The binder covered a patch made mostly of loops, where small hydrophobic side chains lay among polar groups and exposed backbone, with short stretches of strand alongside. The target was a DUF2190 family protein from Bradyrhizobium, possibly just one domain of it.

Target sequence: MAALSNLVNITARLADISAASTAYVASPVTGKLYSASSCLQGGITGSDCTWSMTINGVAVANSTVTVTASGSAAGDVDSIDFGQFDPPLVNKGDTLGFVSAGESSTTAAAQFSAVVRV

The starting design was a helical minibinder of 92 residues: MERENRTLTLEEAKELIEKLAEAGKEEIAQALTELIERAVEAGEFDKERMQDVGQAAEEGFDDEEERQEIAQWLQAFRQLIYEIAEELEEES

Backbone model:
């Protein structure tokens, strides 16, 4: 039976998205980085924070996402969709990085998801 | 399929490496040379060394436009090296 393109979800967690830190996870598959998202595990206080992605340490263009502190709560999702552009290739075994930045005033955990299209 | 994303030839990669060395970025230039040699001679993609280069590029250029330009070249370079290594591995 012929296989259709599949979406593989790859997850990582940062304990504090509101400070400069990085979460790493290996991709188990080769494919195109279709999208990525963050899901807050609690509200952020103070300033907004950002995150972006790397592949084997190399920055992914247009991957910077702002996570707004005002009105934030657990379950808030911020995402980027590469499907309308030219999504970068991820090879099996590559290390995906989720790099956060911000000035910490309150620790806020976040769960990340990267979707690779095989 | 032809895309408007970056395409990098081995010749272009070697020219970039020479320019980086002349500009005083010898650590990056040496690492890129090693990545090419490992891929061509042994069919190996040295992921750890590629990570070192990515970090060096983020830290080693002051200008945001230069960092973005280098990052785009490194994305293309990463794919070039991976494909060279993959092709040799499959032949053995």
């Amino acid at each position: 039976m012929a296989a259709l393109s599949n979406l593989v979800n790859i997850t990582a967690r940062l304990a504090d998205i509101s400070a400069a830190s990085t979460a790493y996870v290996a991709s188990p598959v080769t494919g195109k980085l279709y999208s990525a998202s963050s899901c807050l595990q609690g509200g952020i206080t103070g300033s907004d924070c950002t995150w972006s992605m790397t592949i084997n340490g190399v920055a992914v263009a247009n991957s910077t996402v702002t996570v707004t502190a005002s009105g934030s709560a657990a379950g808030d999702v911020d995402s980027i969709d590469f499907g309308q552009f030219d999504p970068p290739l991820v090879n099996k075994g590559d290390t995906l990085g989720f790099v956060s930045a911000g000035e910490s005033s309150t620790t806020a955990a976040a769960q990340f998801s990267a979707v690779v299209r095989v | 399929m032809e895309r408007e994303n970056r395409t990098l030839t081995l010749e272009e990669a070697k020219e970039l490496i020479e320019k980086l060395a002349e500009a005083g970025k010898e650590e990056i230039a040496q690492a890129l040379t090693e990545l090419i040699e490992r891929a061509v001679e042994a069919g190996e993609f040295d992921k750890e060394r590629m990570q070192d280069v990515g970090q060096a590029a983020e830290e080693g250029f002051d200008d945001e436009e230069e960092r973005q330009e280098i990052a785009q070249w490194l994305q293309a370079f990463r794919q070039l090296i991976y494909e060279i290594a993959e092709e040799l591995e499959e032949e053995s």

Every structure and outcome described here was computed, and none was measured. At the start, the binder's third and fourth helices lay against two target segments, I55 to A59 and L89 to T95. Each mutant was made from, and compared with, the best design up to that point, the incumbent.

## Mutant 1: A71E

A71E was predicted to impair binding. The binder's A71, on helix 4, had rested against the target's A59, and with glutamate there the complex could not be modelled reliably. A longer, charged side chain probably fitted poorly where a methyl group had sufficed.

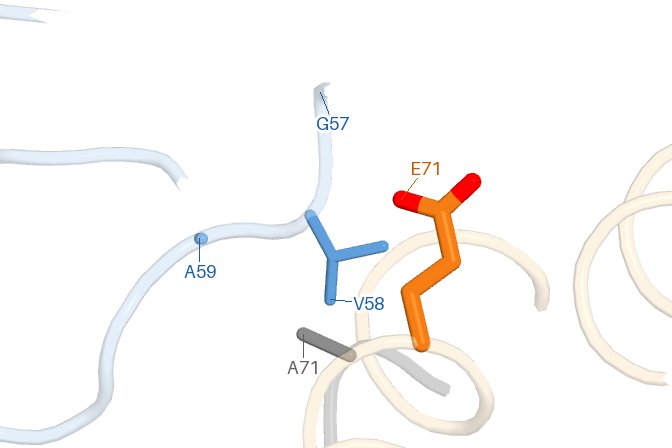
A71E beside target G57, V58 and A59, with the old side chain gray, the new one orange and target residues blue. The close-ups each come from a single predicted structure, whose polar contacts are dashed; a bond that most other predictions lack is treated as absent in the text.

## Mutant 2: R3S+A71R+L74Y

R3S+A71R+L74Y underperformed in silico. In the incumbent, binder R3 grazed the target's K32 and D86 from the N-terminal loop, while A71 and L74 on helix 4 met target A59 and V58. The mutant had no dependable placement. Crowding by two larger side chains was a plausible cause, though no edit was isolated.

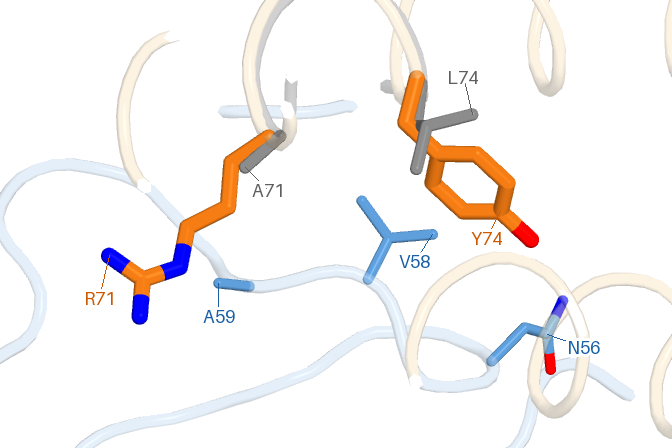
A71R and L74Y laid onto the earlier pose, near target N56, V58 and A59.

## Mutant 3: Q51F

Q51F was predicted to improve binding greatly and became the incumbent. On helix 3, the glutamine had touched the target's N56 and G57, and its backbone had hydrogen-bonded to that of N56. Phenylalanine kept all this and also reached target Y24 and T95. The broad ring presumably covered nonpolar surface that glutamine had left unused.

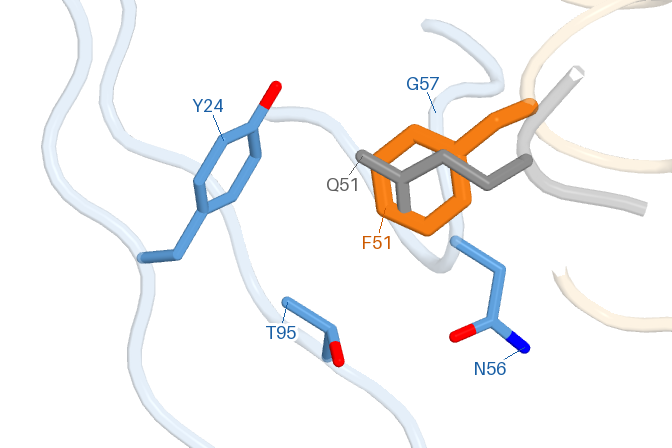
Q51F with target Y24, N56, G57 and T95.

## Mutant 4: D62K+Q68N+Q79R

D62K+Q68N+Q79R came out far ahead in the prediction, and all three edits were carried forward. On helix 4, Q68 had hydrogen-bonded to the backbone of target N62. The shorter asparagine kept that bond, added one to the N62 side chain and nestled against target A61. R79, on the same helix, stayed on target L89 but lost the glutamine's hydrogen bond to target N91. Binder position 62, in a loop, had no lasting contact before or after.

Meanwhile, the binder's unedited N5 began hydrogen-bonding to the target's D86. Q68N offered the most direct explanation for the gain, but the credit could not be divided.

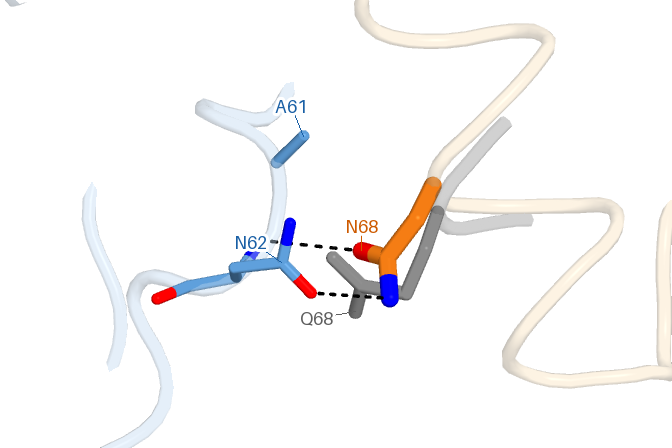
Q68N with target A61 and N62.

## Mutant 5: Q75M

Q75M was predicted to be very harmful. The binder's Q75, on helix 4, had lain against target I55 and V58 and hydrogen-bonded to the backbone of V58 and A59. With methionine, no trustworthy complex emerged. Methionine is similar in size but lacks the amide, so it probably left those backbone groups without a partner.

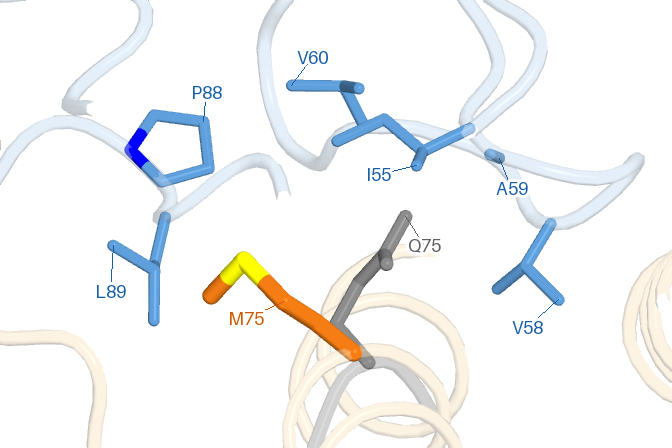
Q75M laid onto the earlier pose, among target I55, V58, A59, V60, P88 and L89.

## Mutant 6: Q55E+N68Q+Q72Y

Q55E+N68Q+Q72Y fell far behind in the prediction. Binder Q55, on helix 3, had only brushed target G57, while N68 had bonded to target N62 and Q72 had touched target A61. The mutant's position on the target was uncertain. Lengthening residue 68 and enlarging its helix 4 neighbour may have spoiled the fit around that loop, though the new charge could also have contributed.

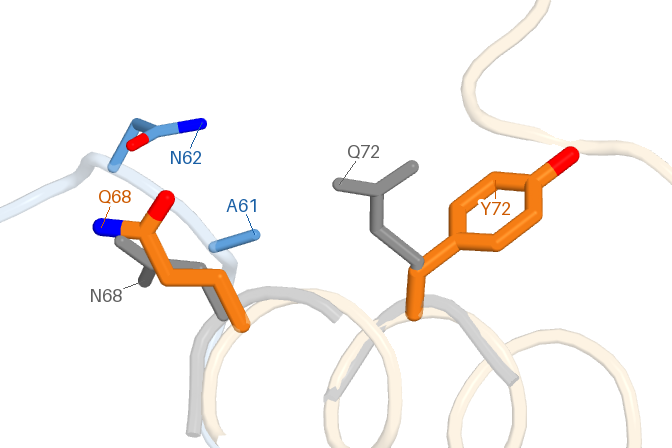
N68Q and Q72Y laid onto the earlier pose, beside target A61 and N62.

## Mutant 7: F51I

F51I underperformed badly in silico. Isoleucine kept the backbone bond to target N56 and the contacts with N56, G57 and T95, but no longer reached target Y24. Binder M50 also left target V58, and binder N68 lost its hold on target A61 and the N62 backbone. New contacts, from binder Q55 to target Y24 and binder K47 to target T95, did not compensate. Hydrophobicity alone seemed insufficient without the ring's reach and flat shape.

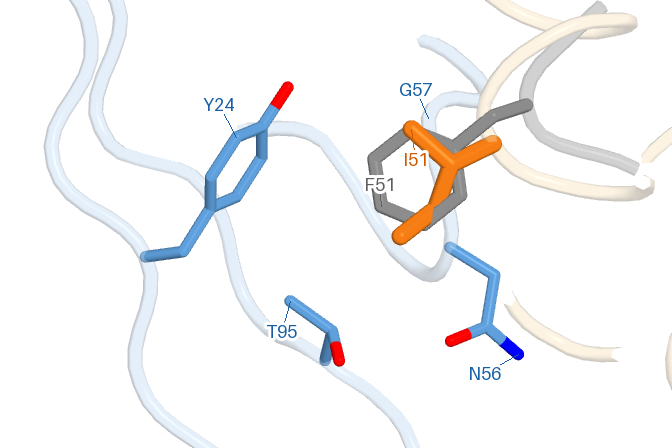
F51I with target Y24, N56, G57 and T95.

## Mutant 8: M1F+E4P+Q55E

M1F+E4P+Q55E was predicted to impair binding severely. Binder residues 1 and 4 lost their faint contacts with target F85 and D86, while E55 skimmed target G57 much as glutamine had. The clearer loss was at binder N5, which gave up its backbone bond and packing with target D86 and its bond to the P87 backbone. Proline may have bent the neighbouring chain out of place, although it was not tested alone.

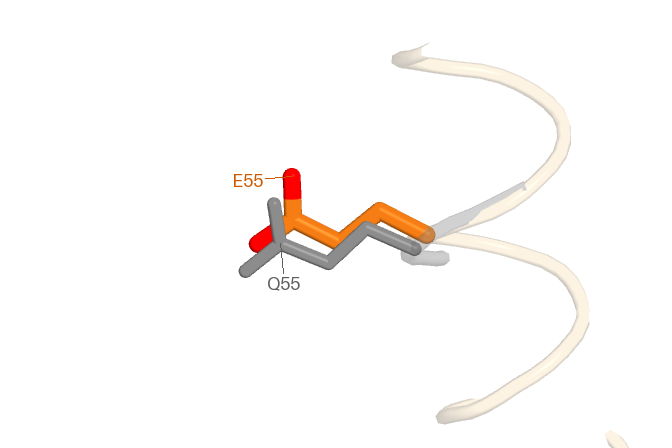
Q55E, with no target residue close enough to be drawn.

## Mutant 9: E2S+N5E+F51K

E2S+N5E+F51K came out well behind in the prediction, by a large margin, and could not be placed with confidence. Binder E2 had scarcely met target F85, but the other edits struck substantial contacts. N5E put a negative charge where an amide had bonded to the target's acidic D86, and F51K replaced the ring against target Y24 with a flexible, charged chain. Either could have explained the loss.

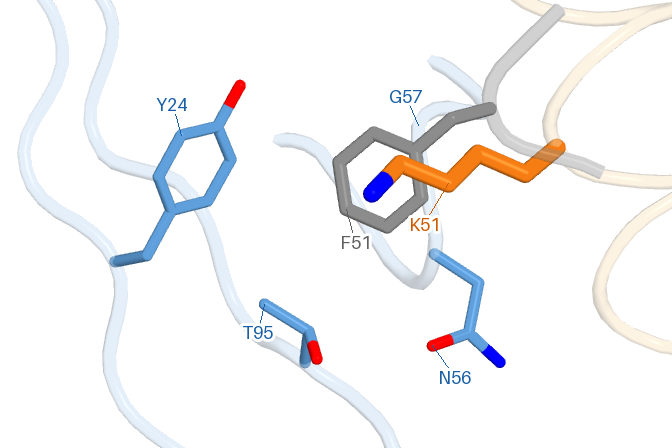
F51K with target Y24, N56, G57 and T95.

## Mutant 10: E2Y+F51N+A71S

For E2Y+F51N+A71S, the predicted harm was large. No reliable binding arrangement was found. Besides enlarging the peripheral residue 2, the edits removed the ring from target Y24 and T95 and put a hydroxyl against target A59 and A61. Losing the ring was a likely contributor, given the result with isoleucine.

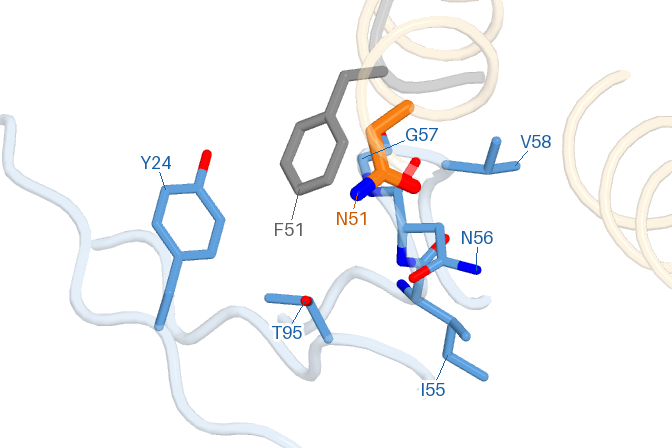
F51N laid onto the earlier pose, near target Y24, I55, N56, G57, V58 and T95.

## Mutant 11: R6K+E26T+E91A

R6K+E26T+E91A outperformed the incumbent in silico and replaced it. These positions, in the N-terminal loop, helix 2 and helix 4, made no sustained target contact before or after. Binder E2 gained a backbone hydrogen bond to target N62, while binder N68 and A71 lost packing against target N62 and A61, respectively. The contacts did not explain the improvement.

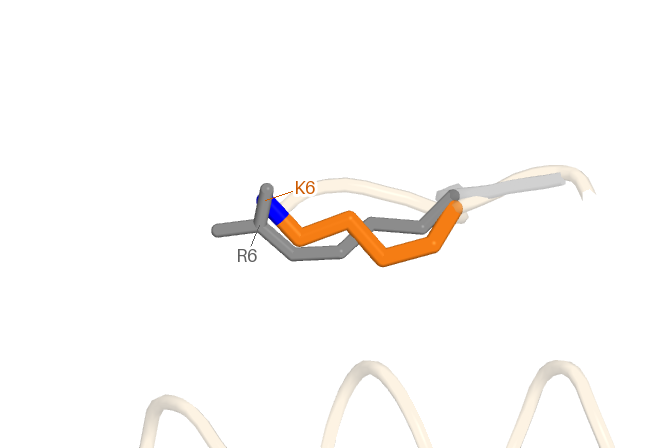
R6K, with no target residue near enough to show.

## Mutant 12: K19E+I28L+E83D

K19E+I28L+E83D was predicted to be harmless but no better, so the incumbent stayed. The edited residues, on helices 1, 2 and 4, had no stable contact with the target in either design. Binder E2's bond to target N62 disappeared, suggesting that it mattered little.

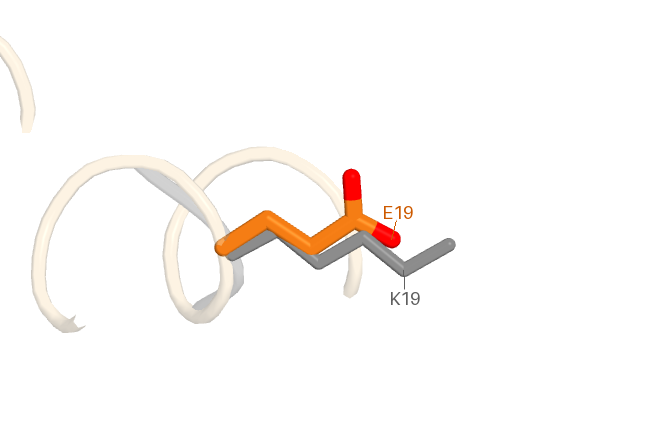
K19E, with no target residue within drawing distance.

## Mutant 13: A21R

A21R came out about level in the prediction and was not kept. Neither side chain engaged the target from this helix 1 site, which probably explained the tolerance. Binder N68 regained its packing against target N62, and binder E2 again lost its bond there.

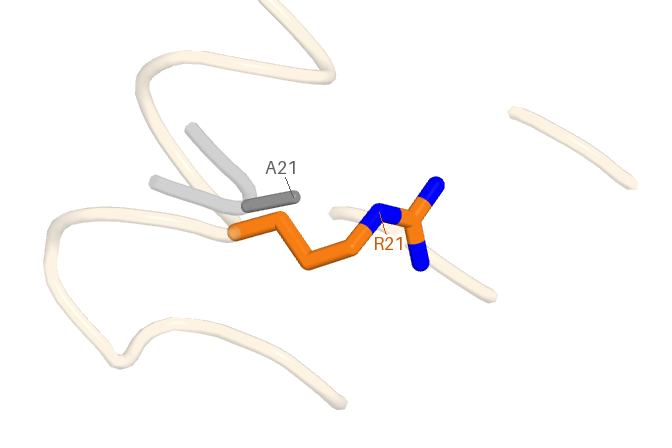
A21R, with no target residue close enough to appear.

## Mutant 14: K47Y

K47Y was predicted to impair binding sharply. From helix 3, the lysine had lain along target N56 and hydrogen-bonded to target T95 and the G93 backbone. Tyrosine instead touched target T30 and L89, with the binder in a different pose. A rigid ring apparently could not replace a slender chain carrying an amino group to those polar partners.

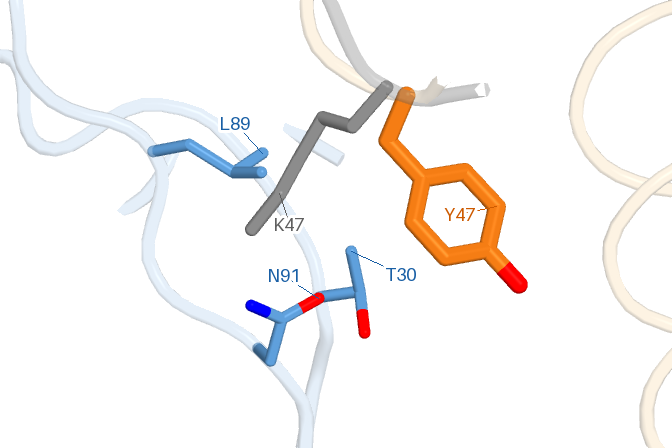
K47Y with target T30, L89 and N91, the old binder laid onto the new pose.

## Mutant 15: K47Q+A71P+L74I

K47Q+A71P+L74I did far worse than the incumbent in silico. It yielded no credible complex. Glutamine may have been too short for lysine's bonds to target G93 and T95. Proline could have distorted helix 4 opposite target A59, and isoleucine changed the shape facing target V58. Their effects could not be separated.

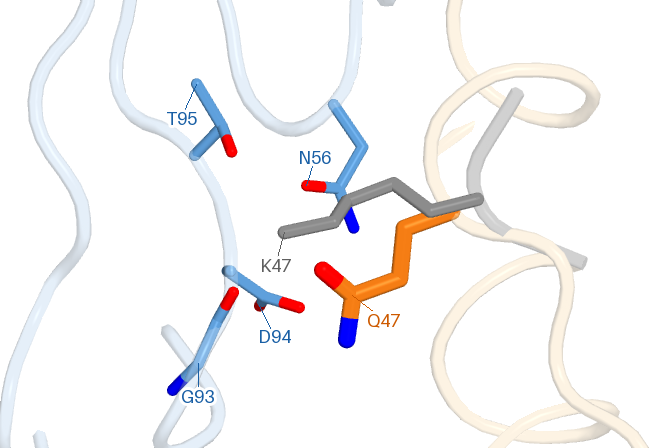
K47Q laid onto the earlier pose, near target N56, G93, D94 and T95.

## Mutant 16: E2R+N68P+Y82H

The prediction put E2R+N68P+Y82H far behind. In the incumbent, binder N68 and the E2 backbone bonded to target N62, and binder Y82, on helix 4, leaned on target N91. The mutant's docking was unresolved. Proline cannot supply asparagine's side-chain hydrogen bonds, making it one suspect among the three edits.

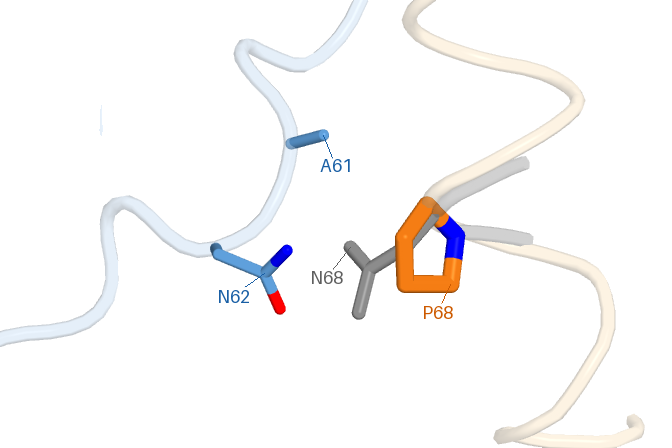
N68P laid onto the earlier pose, beside target A61 and N62.

## Mutant 17: F45Y+N68D+Y82L

F45Y+N68D+Y82L was predicted to be strongly harmful, and its placement was unreliable. Binder F45, in a loop, had made only glancing contact with target N56. Aspartate kept asparagine's shape but could not donate a hydrogen bond to target N62, while leucine removed the ring against target N91. Either change may have mattered.

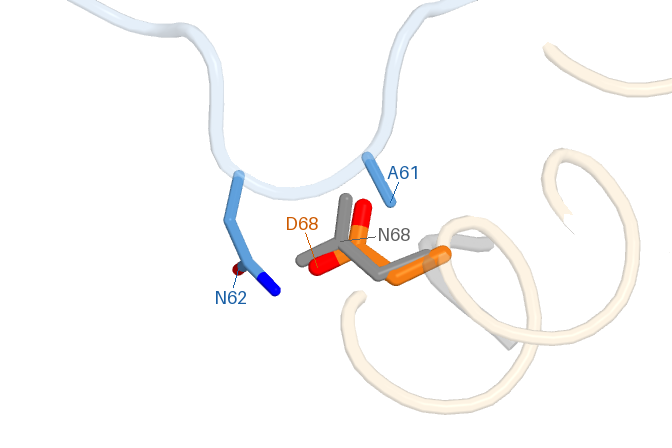
N68D laid onto the earlier pose, next to target A61 and N62.

## Mutant 18: Q72Y

Q72Y underperformed in silico and was not kept. Glutamine had sat against target A61, which tyrosine only grazed. Binder N68 and A71 regained packing against target N62 and A61, but binder E2, R3 and N5 lost contacts with target N62, F82 and the D86 backbone, respectively. The bulky ring may have unsettled the N-terminal loop while adding little itself.

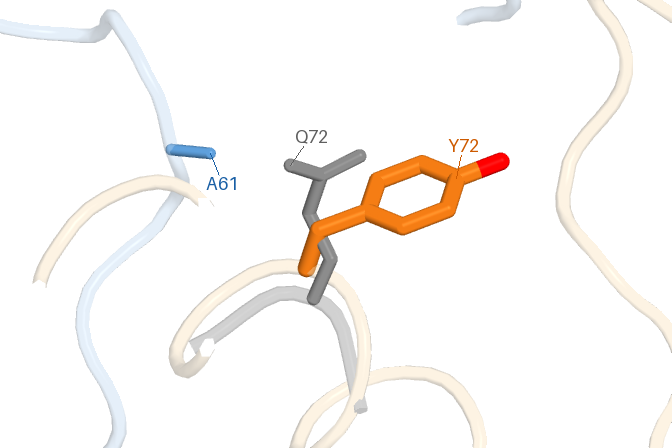
Q72Y beside target A61.

## The design and its interface

The best design overall was mutant 11, which carried R6K+E26T+Q51F+D62K+Q68N+Q79R+E91A. It came out far ahead of the start in the prediction, with a confidently modelled interface.

Final sequence: MERENKTLTLEEAKELIEKLAEAGKTEIAQALTELIERAVEAGEFDKERMFDVGQAAEEGFKDEEERNEIAQWLQAFRRLIYEIAEELEEAS

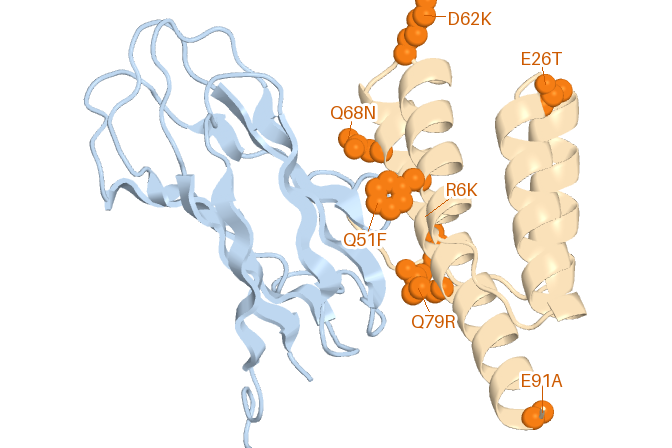
The whole final complex, with the target pale blue, the binder pale orange and side chains that differ from the start as orange spheres.

The predictions favored an aromatic ring at binder position 51, spanning target Y24, N56, G57 and T95, together with precisely placed polar groups. These were lysine at 47 for target G93 and T95, and glutamine at 75 for the backbone of target V58 and A59. Asparagine at 68, facing target N62, and at 5, facing target D86, also appeared useful, though neither was tested alone. At 71, small, nonpolar alanine was preferred against target A59, and at 72 glutamine did better than tyrosine.

The modelled interface also relied on binder M50 and L74 against target V58, R79 against target L89 and Y82 against target N91. Binder R78 formed a salt bridge with target D94 and hydrogen-bonded to target N91 and the L89 backbone. None of these residues was shown individually to be necessary.

The predictions argued against giving up the ring at 51, replacing the hydrogen-bonding side chains at 47 or 75 with greasier ones, or adding bulk or charge opposite target A59 and A61. The edits confined to positions away from the interface were tolerated or helpful.